The binder, a nanobody, covered a surface of the dimethylamine methyltransferase corrinoid protein from an unclassified Methanosarcina. Two stretches of the target met there: a polar turn with its flanking helix ends, and a more hydrophobic loop and helix.

The target sequence was: MKKGPNKMADIEGLLHEIADAVISCKQEKVLEEVEKAKAELPPEEIIEKGLSAGMNQVGILFERGKLFLPHVMMAADAMTAGVKLLEESMPTGTREKKPGVIVNGTVEGDVHEIGKSIVSTMAAICWF

The starting nanobody was: EVQLVESGGGLVQAGGSLRLSCVASGIDISDDMMAWYRQPPGNERDWVATIVEDRTLYADSVKGRFTVSRDNAKNTLYLQMNSLEPEDTATYYCWDLEHDIWGQGTLVTVSS

All structures and binding outcomes were estimated by computation, and none was measured. Residues were numbered sequentially along each chain, without an antibody numbering scheme.

At the polar turn, the nanobody's E53 hydrogen-bonded to the backbone of target Q27, E28 and K29, while its E98 formed a salt bridge with target K26. On the other stretch, its Y37, W47 and L57 together covered target F68, P70, H71 and M74. Each step applied swaps chosen by a script to the incumbent, the best binder so far.

With D32Q+V52A, the binder was predicted to hold the target less avidly. In CDR1, D32 had only grazed target K26, whereas V52 in CDR2 had rested against target C25 and K26. The variant could not be placed reliably. Trimming the valine may have removed useful packing, but the two swaps were not separated.

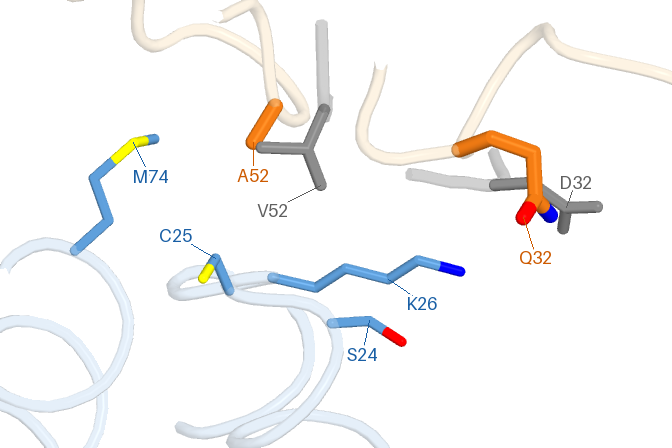
D32Q+V52A near target S24, C25, K26 and M74, with old side chains gray, new ones orange and target residues blue. Here and below, any dashes link polar atoms that lie close in one sampled model; the discussion ignores those that don't recur across predictions.

T50Y+L57A pushed predicted binding upward, and both CDR2 swaps were kept. Threonine had hydrogen-bonded to target H71; tyrosine gave up that bond but lay against target P70, H71 and M74. Alanine hardly reached the proline and methionine that leucine had covered. An aromatic ring plausibly suited this largely nonpolar patch, although the gain belonged to the pair.

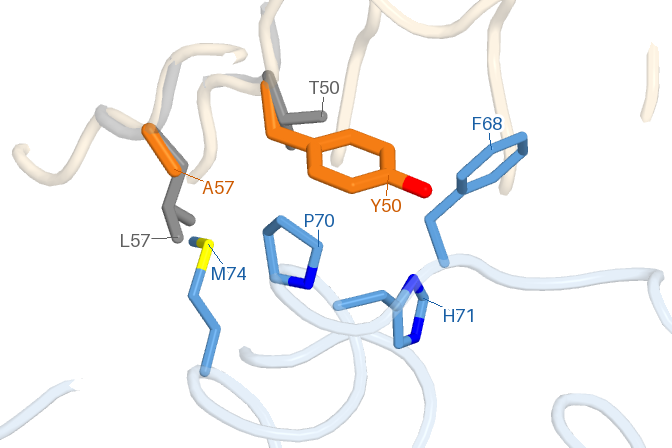
T50Y+L57A beside target F68, P70, H71 and M74, with the old binder laid onto the new pose.

The computed outcome for E98D, relative to the incumbent, was a gain, and the swap was carried forward. The shorter CDR3 acid retained the salt bridge to target K26 but, in this model, lacked glutamate's hydrogen bond to target S24. Aspartate may have paired with the lysine at less cost in flexibility, though the contacts alone did not explain the improvement.

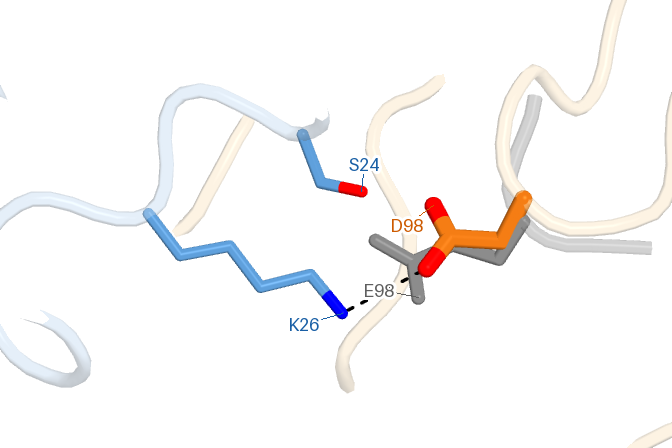
E98D beside target S24 and K26.

Modelling D31S+Y50H+E53R suggested far poorer binding, and the incumbent stood. Binder D31 had made a backbone hydrogen bond to target K26, Y50 had covered the nonpolar patch, and E53 had gripped the turn. No dependable complex emerged for the variant. Arginine probably suited the turn and its lysines poorly, but any of the three swaps could have contributed.

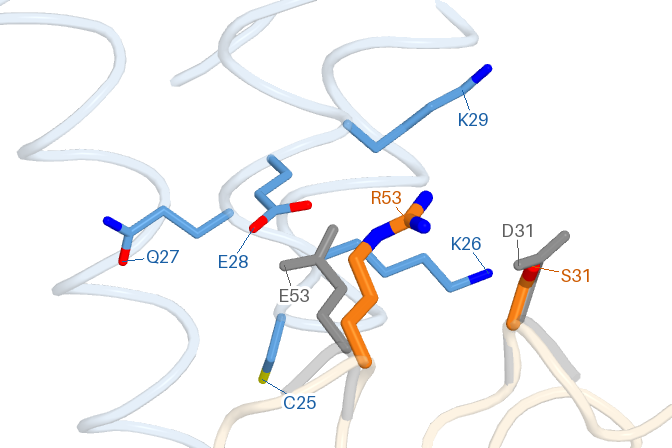
D31S and E53R near target C25, K26, Q27, E28 and K29, with the variant laid onto the earlier pose.

Under W95I, predicted affinity went up, making this variant the incumbent. The CDR3 tryptophan had by then only brushed target L67, and isoleucine made no lasting contact. Little was given up, but no new interaction accounted for the gain.

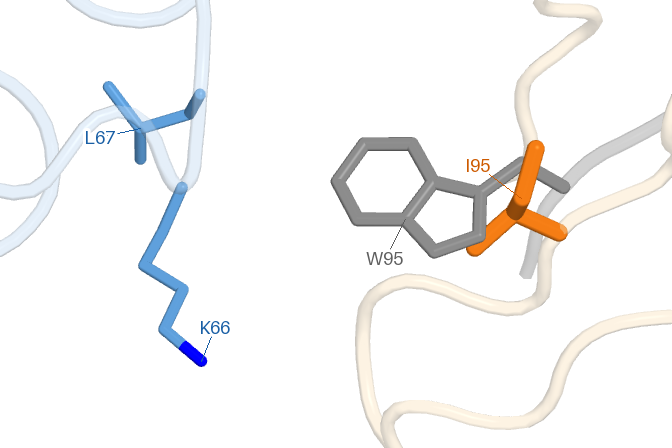
W95I near target K66 and L67.

D28T+A57L+I95W was expected to leave the binder more tightly bound, and all three swaps were retained. Binder position 28 had no stable contact before or after. The restored L57 lay against target P70, M73 and M74, and the restored W95 now met target F68. Binder M33 reached target M74, and binder R55 gained hydrogen bonds to target Q27 and the M74 backbone, while binder W47 left F68 and contacts with target S24 were lost. Fuller coverage of the hydrophobic helix was a plausible cause, though no swap was isolated.

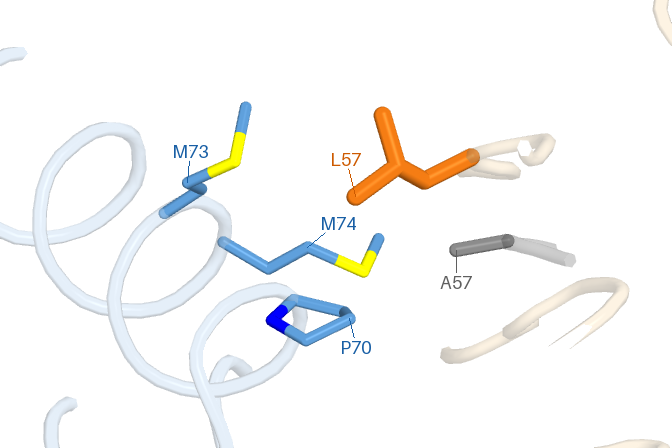
A57L beside target P70, M73 and M74.

With L57V+D98E, the binder was predicted to bind far less avidly, and neither swap was kept. Valine touched target M74 but fell short of P70 and M73, and binder R55 lost its bond to the M74 backbone. Glutamate still paired with target K26. Thinner packing and the reversal of the earlier gain at 98 may both have mattered.

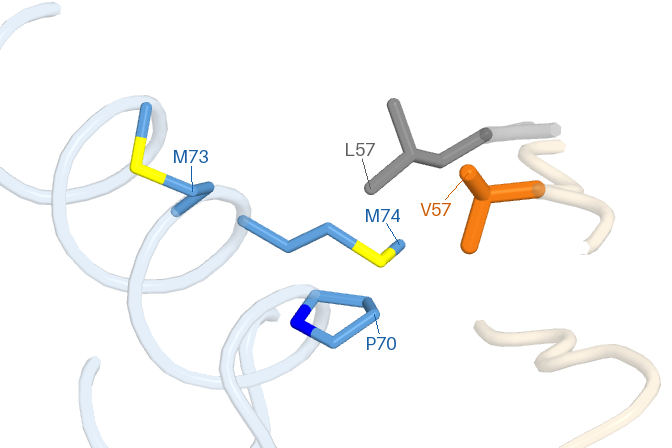
L57V beside target P70, M73 and M74.

D31E+L57G pushed computed binding sharply downward and was discarded. Binder position 31 kept its backbone hydrogen bond to target K26, whereas glycine surrendered all of leucine's contacts. Binder M33 also left target M74, and binder R55 left target Q27. The uncovered helix seemed the likelier cause, although the swaps came together.

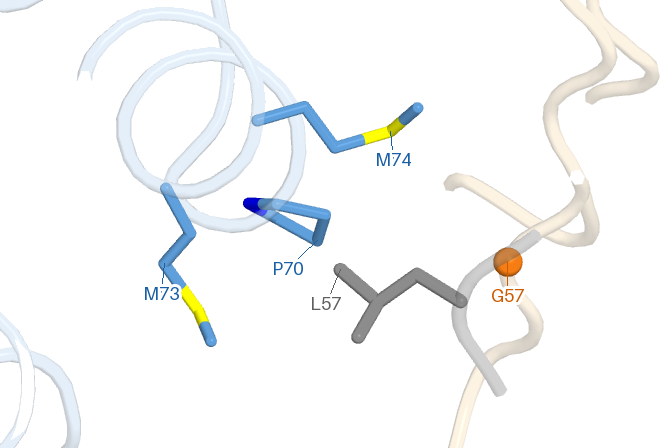
L57G near target P70, M73 and M74.

The predicted outcome for Y50A+L57K was a large loss against the incumbent, which remained. Both original residues had touched target P70, and neither replacement did. Alanine merely skimmed target M74, while lysine rested on it but missed M73. Removing a ring and adding a charge probably made a poor match for this nonpolar surface.

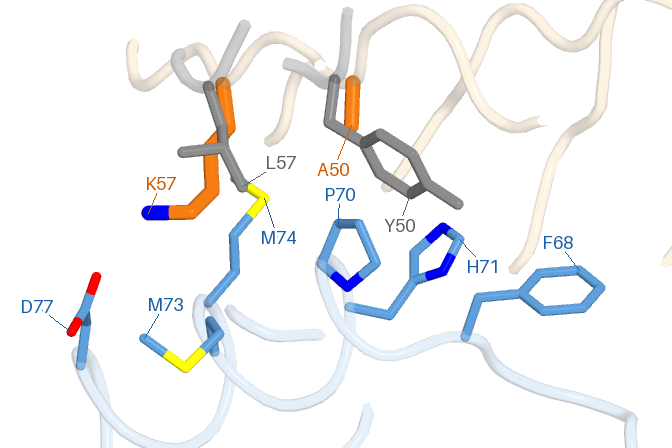
Y50A+L57K near target F68, P70, H71, M73, M74 and D77.

Modelling D31N+Y50F+D98N suggested much poorer binding, and the variant was dropped. Its position on the target was uncertain, so its contacts could not be read. The swaps removed the tyrosine hydroxyl and two negative charges, including the one paired with target K26. Loss of that salt bridge was a reasonable but unisolated explanation.

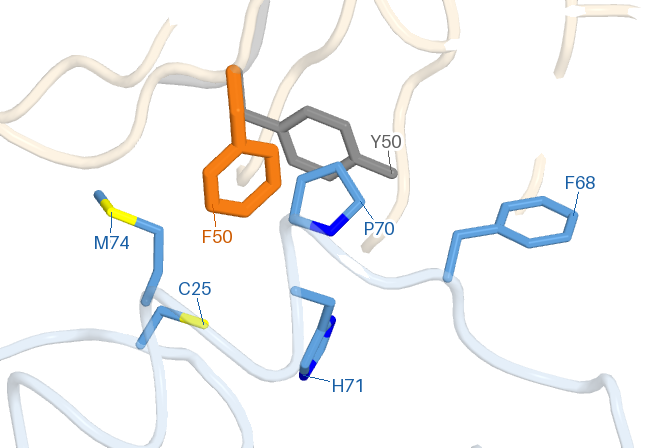
Y50F near target C25, F68, P70, H71 and M74.

Under T56P, predicted affinity fell steeply, so threonine stayed. It had only grazed target M74, and proline made no persistent contact. Elsewhere, binder M33 left target M74 and binder E53 no longer packed against target Q27. Proline restricts the backbone and lacks an amide hydrogen, so it may have distorted CDR2 between the contacting residues R55 and L57.

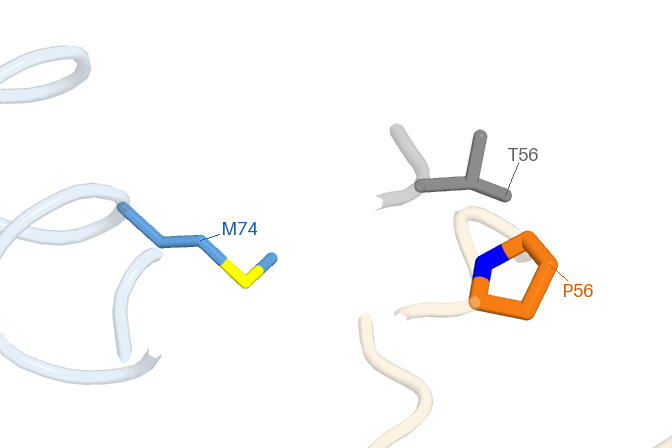
T56P near target M74.

E53K was expected to leave the binder far less tightly bound and was not adopted. Glutamate had sat close to the like charge of target E28, which might have made lysine seem attractive. Yet it had also hydrogen-bonded to the backbone of target Q27, E28 and K29, and a lysine side chain cannot accept such bonds. The variant had no reliable placement, but those bonds apparently outweighed any repulsion.

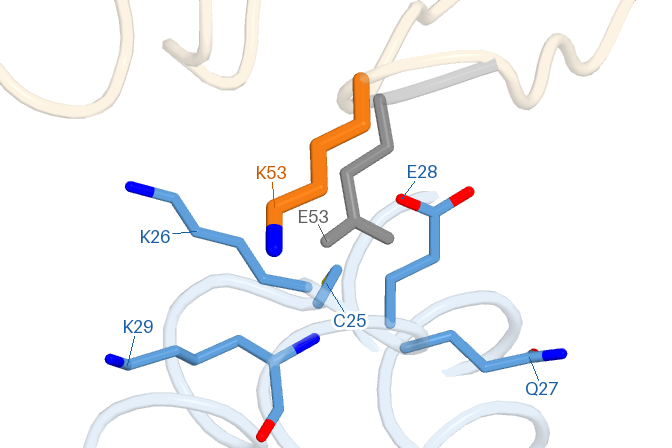
E53K near target C25, K26, Q27, E28 and K29, with the variant laid onto the earlier pose.

With Y50N, the modelled binder held the target much less avidly, and tyrosine was retained. Asparagine met target M74 instead of P70, and binder E53 lost its packing against target Q27. A new contact between binder L97 and target H71 did not compensate. A small polar amide seemed a poor substitute for a ring against the proline.

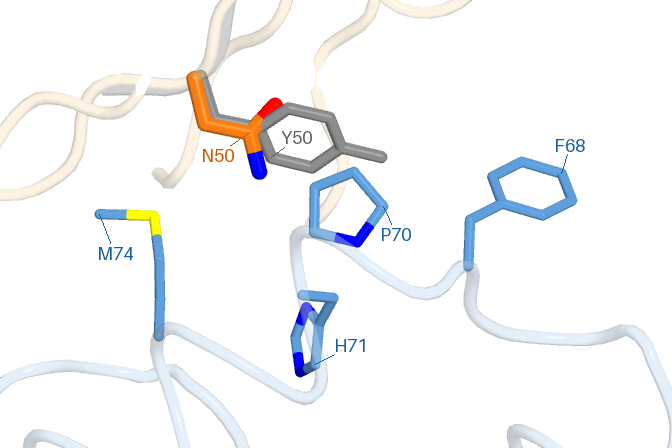
Y50N near target F68, P70, H71 and M74.

D98L drove predicted binding far downward and was rejected. Leucine lost the salt bridge to target K26 and found no other steady partner. Binder D32 took up that lysine, but binder D31 lost its backbone bond to it. The result suggested that the acid's location mattered as well as its charge.

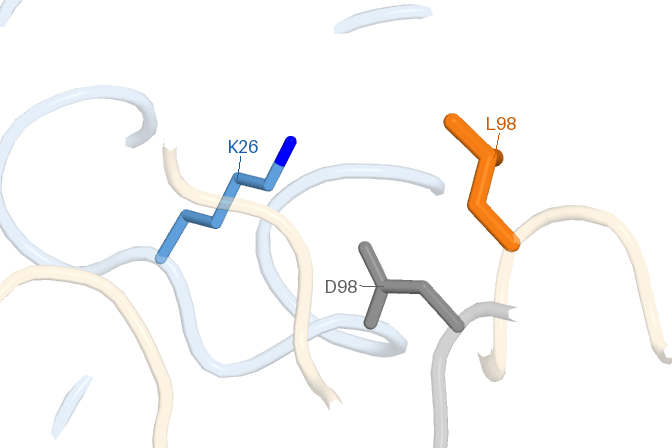
D98L near target K26.

The computed outcome for V52L+E53D was a heavy loss, leaving the incumbent unchanged. Valine had fitted among target C25, K26 and M74, next to the glutamate that held the turn. No trustworthy arrangement was found for the variant. Leucine may have been too bulky, aspartate too short to reach the backbone, or both.

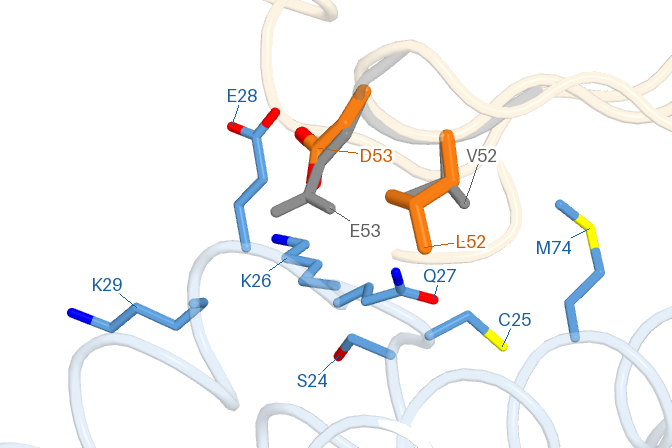
V52L+E53D near target S24 through K29 and M74, with the variant laid onto the earlier pose.

Modelling V52M suggested far poorer binding, and valine stayed. Again the binder could not be positioned with confidence. With only one residue changed, the result pointed to limited room among target C25, K26 and M74 for a longer side chain.

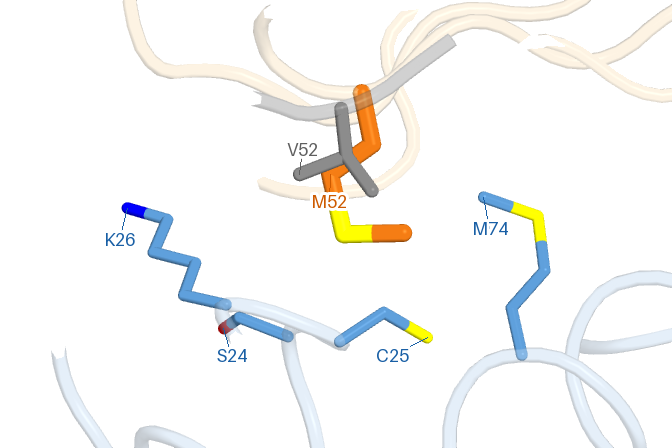
V52M near target S24, C25, K26 and M74.

Under R55F+L57G+D98V, predicted affinity dropped greatly, and none of the swaps was kept. Binder R55 had formed a salt bridge with target D77 and hydrogen bonds to target Q27 and the backbone of C25 and M74, none of which a phenylalanine side chain could supply. The other swaps removed the leucine on the helix and the acid facing target K26. The modelled complex was unreliable, and the loss could not be divided among the three.

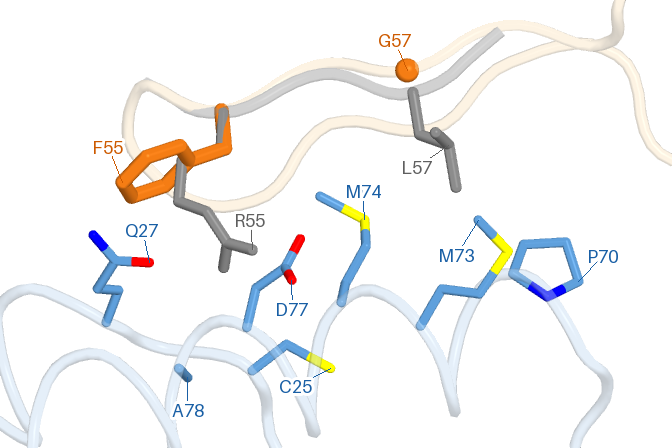
R55F and L57G near target C25, Q27, P70, M73, M74, D77 and A78, with the variant laid onto the earlier pose.

The best design was therefore the incumbent from the sixth step, which differed from the start by D28T+T50Y+E98D. It was predicted to bind far better than the starting nanobody, through a confidently modelled interface.

Its sequence was: EVQLVESGGGLVQAGGSLRLSCVASGITISDDMMAWYRQPPGNERDWVAYIVEDRTLYADSVKGRFTVSRDNAKNTLYLQMNSLEPEDTATYYCWDLDHDIWGQGTLVTVSS

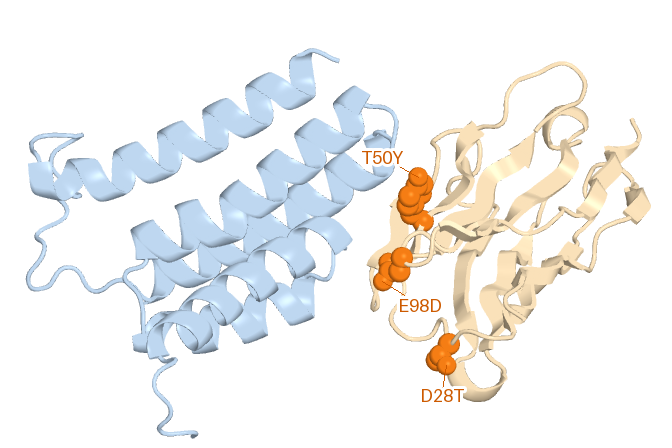
The whole final complex, with the target pale blue, the binder pale orange and the side chains of D28T+T50Y+E98D as orange spheres.

Taken together, the predictions favored a binder whose CDR2 spanned both parts of the site. At the polar turn, they favored a compact valine at binder position 52, a glutamate at 53 to bond to the target backbone, and an acid at 98, preferably aspartate, to pair with target K26. Binder R55 linked the turn to the helix and target D77, although it was never changed alone. Over target P70, M73 and M74, the predictions favored tyrosine at 50 and leucine at 57, with binder M33, Y37, W47 and W95 extending the cover around target F68 and H71. The case for tryptophan at 95 was mixed, and T28 had no evident role. The changes to avoid, by the same predictions, were a positive charge at 53, a longer side chain at 52, a small polar residue at 50, proline at 56 and loss of the acid at 98. Shortening or charging L57 also looked unfavorable, though it was only tried alongside other swaps and alanine there was tolerated when Y50 was introduced.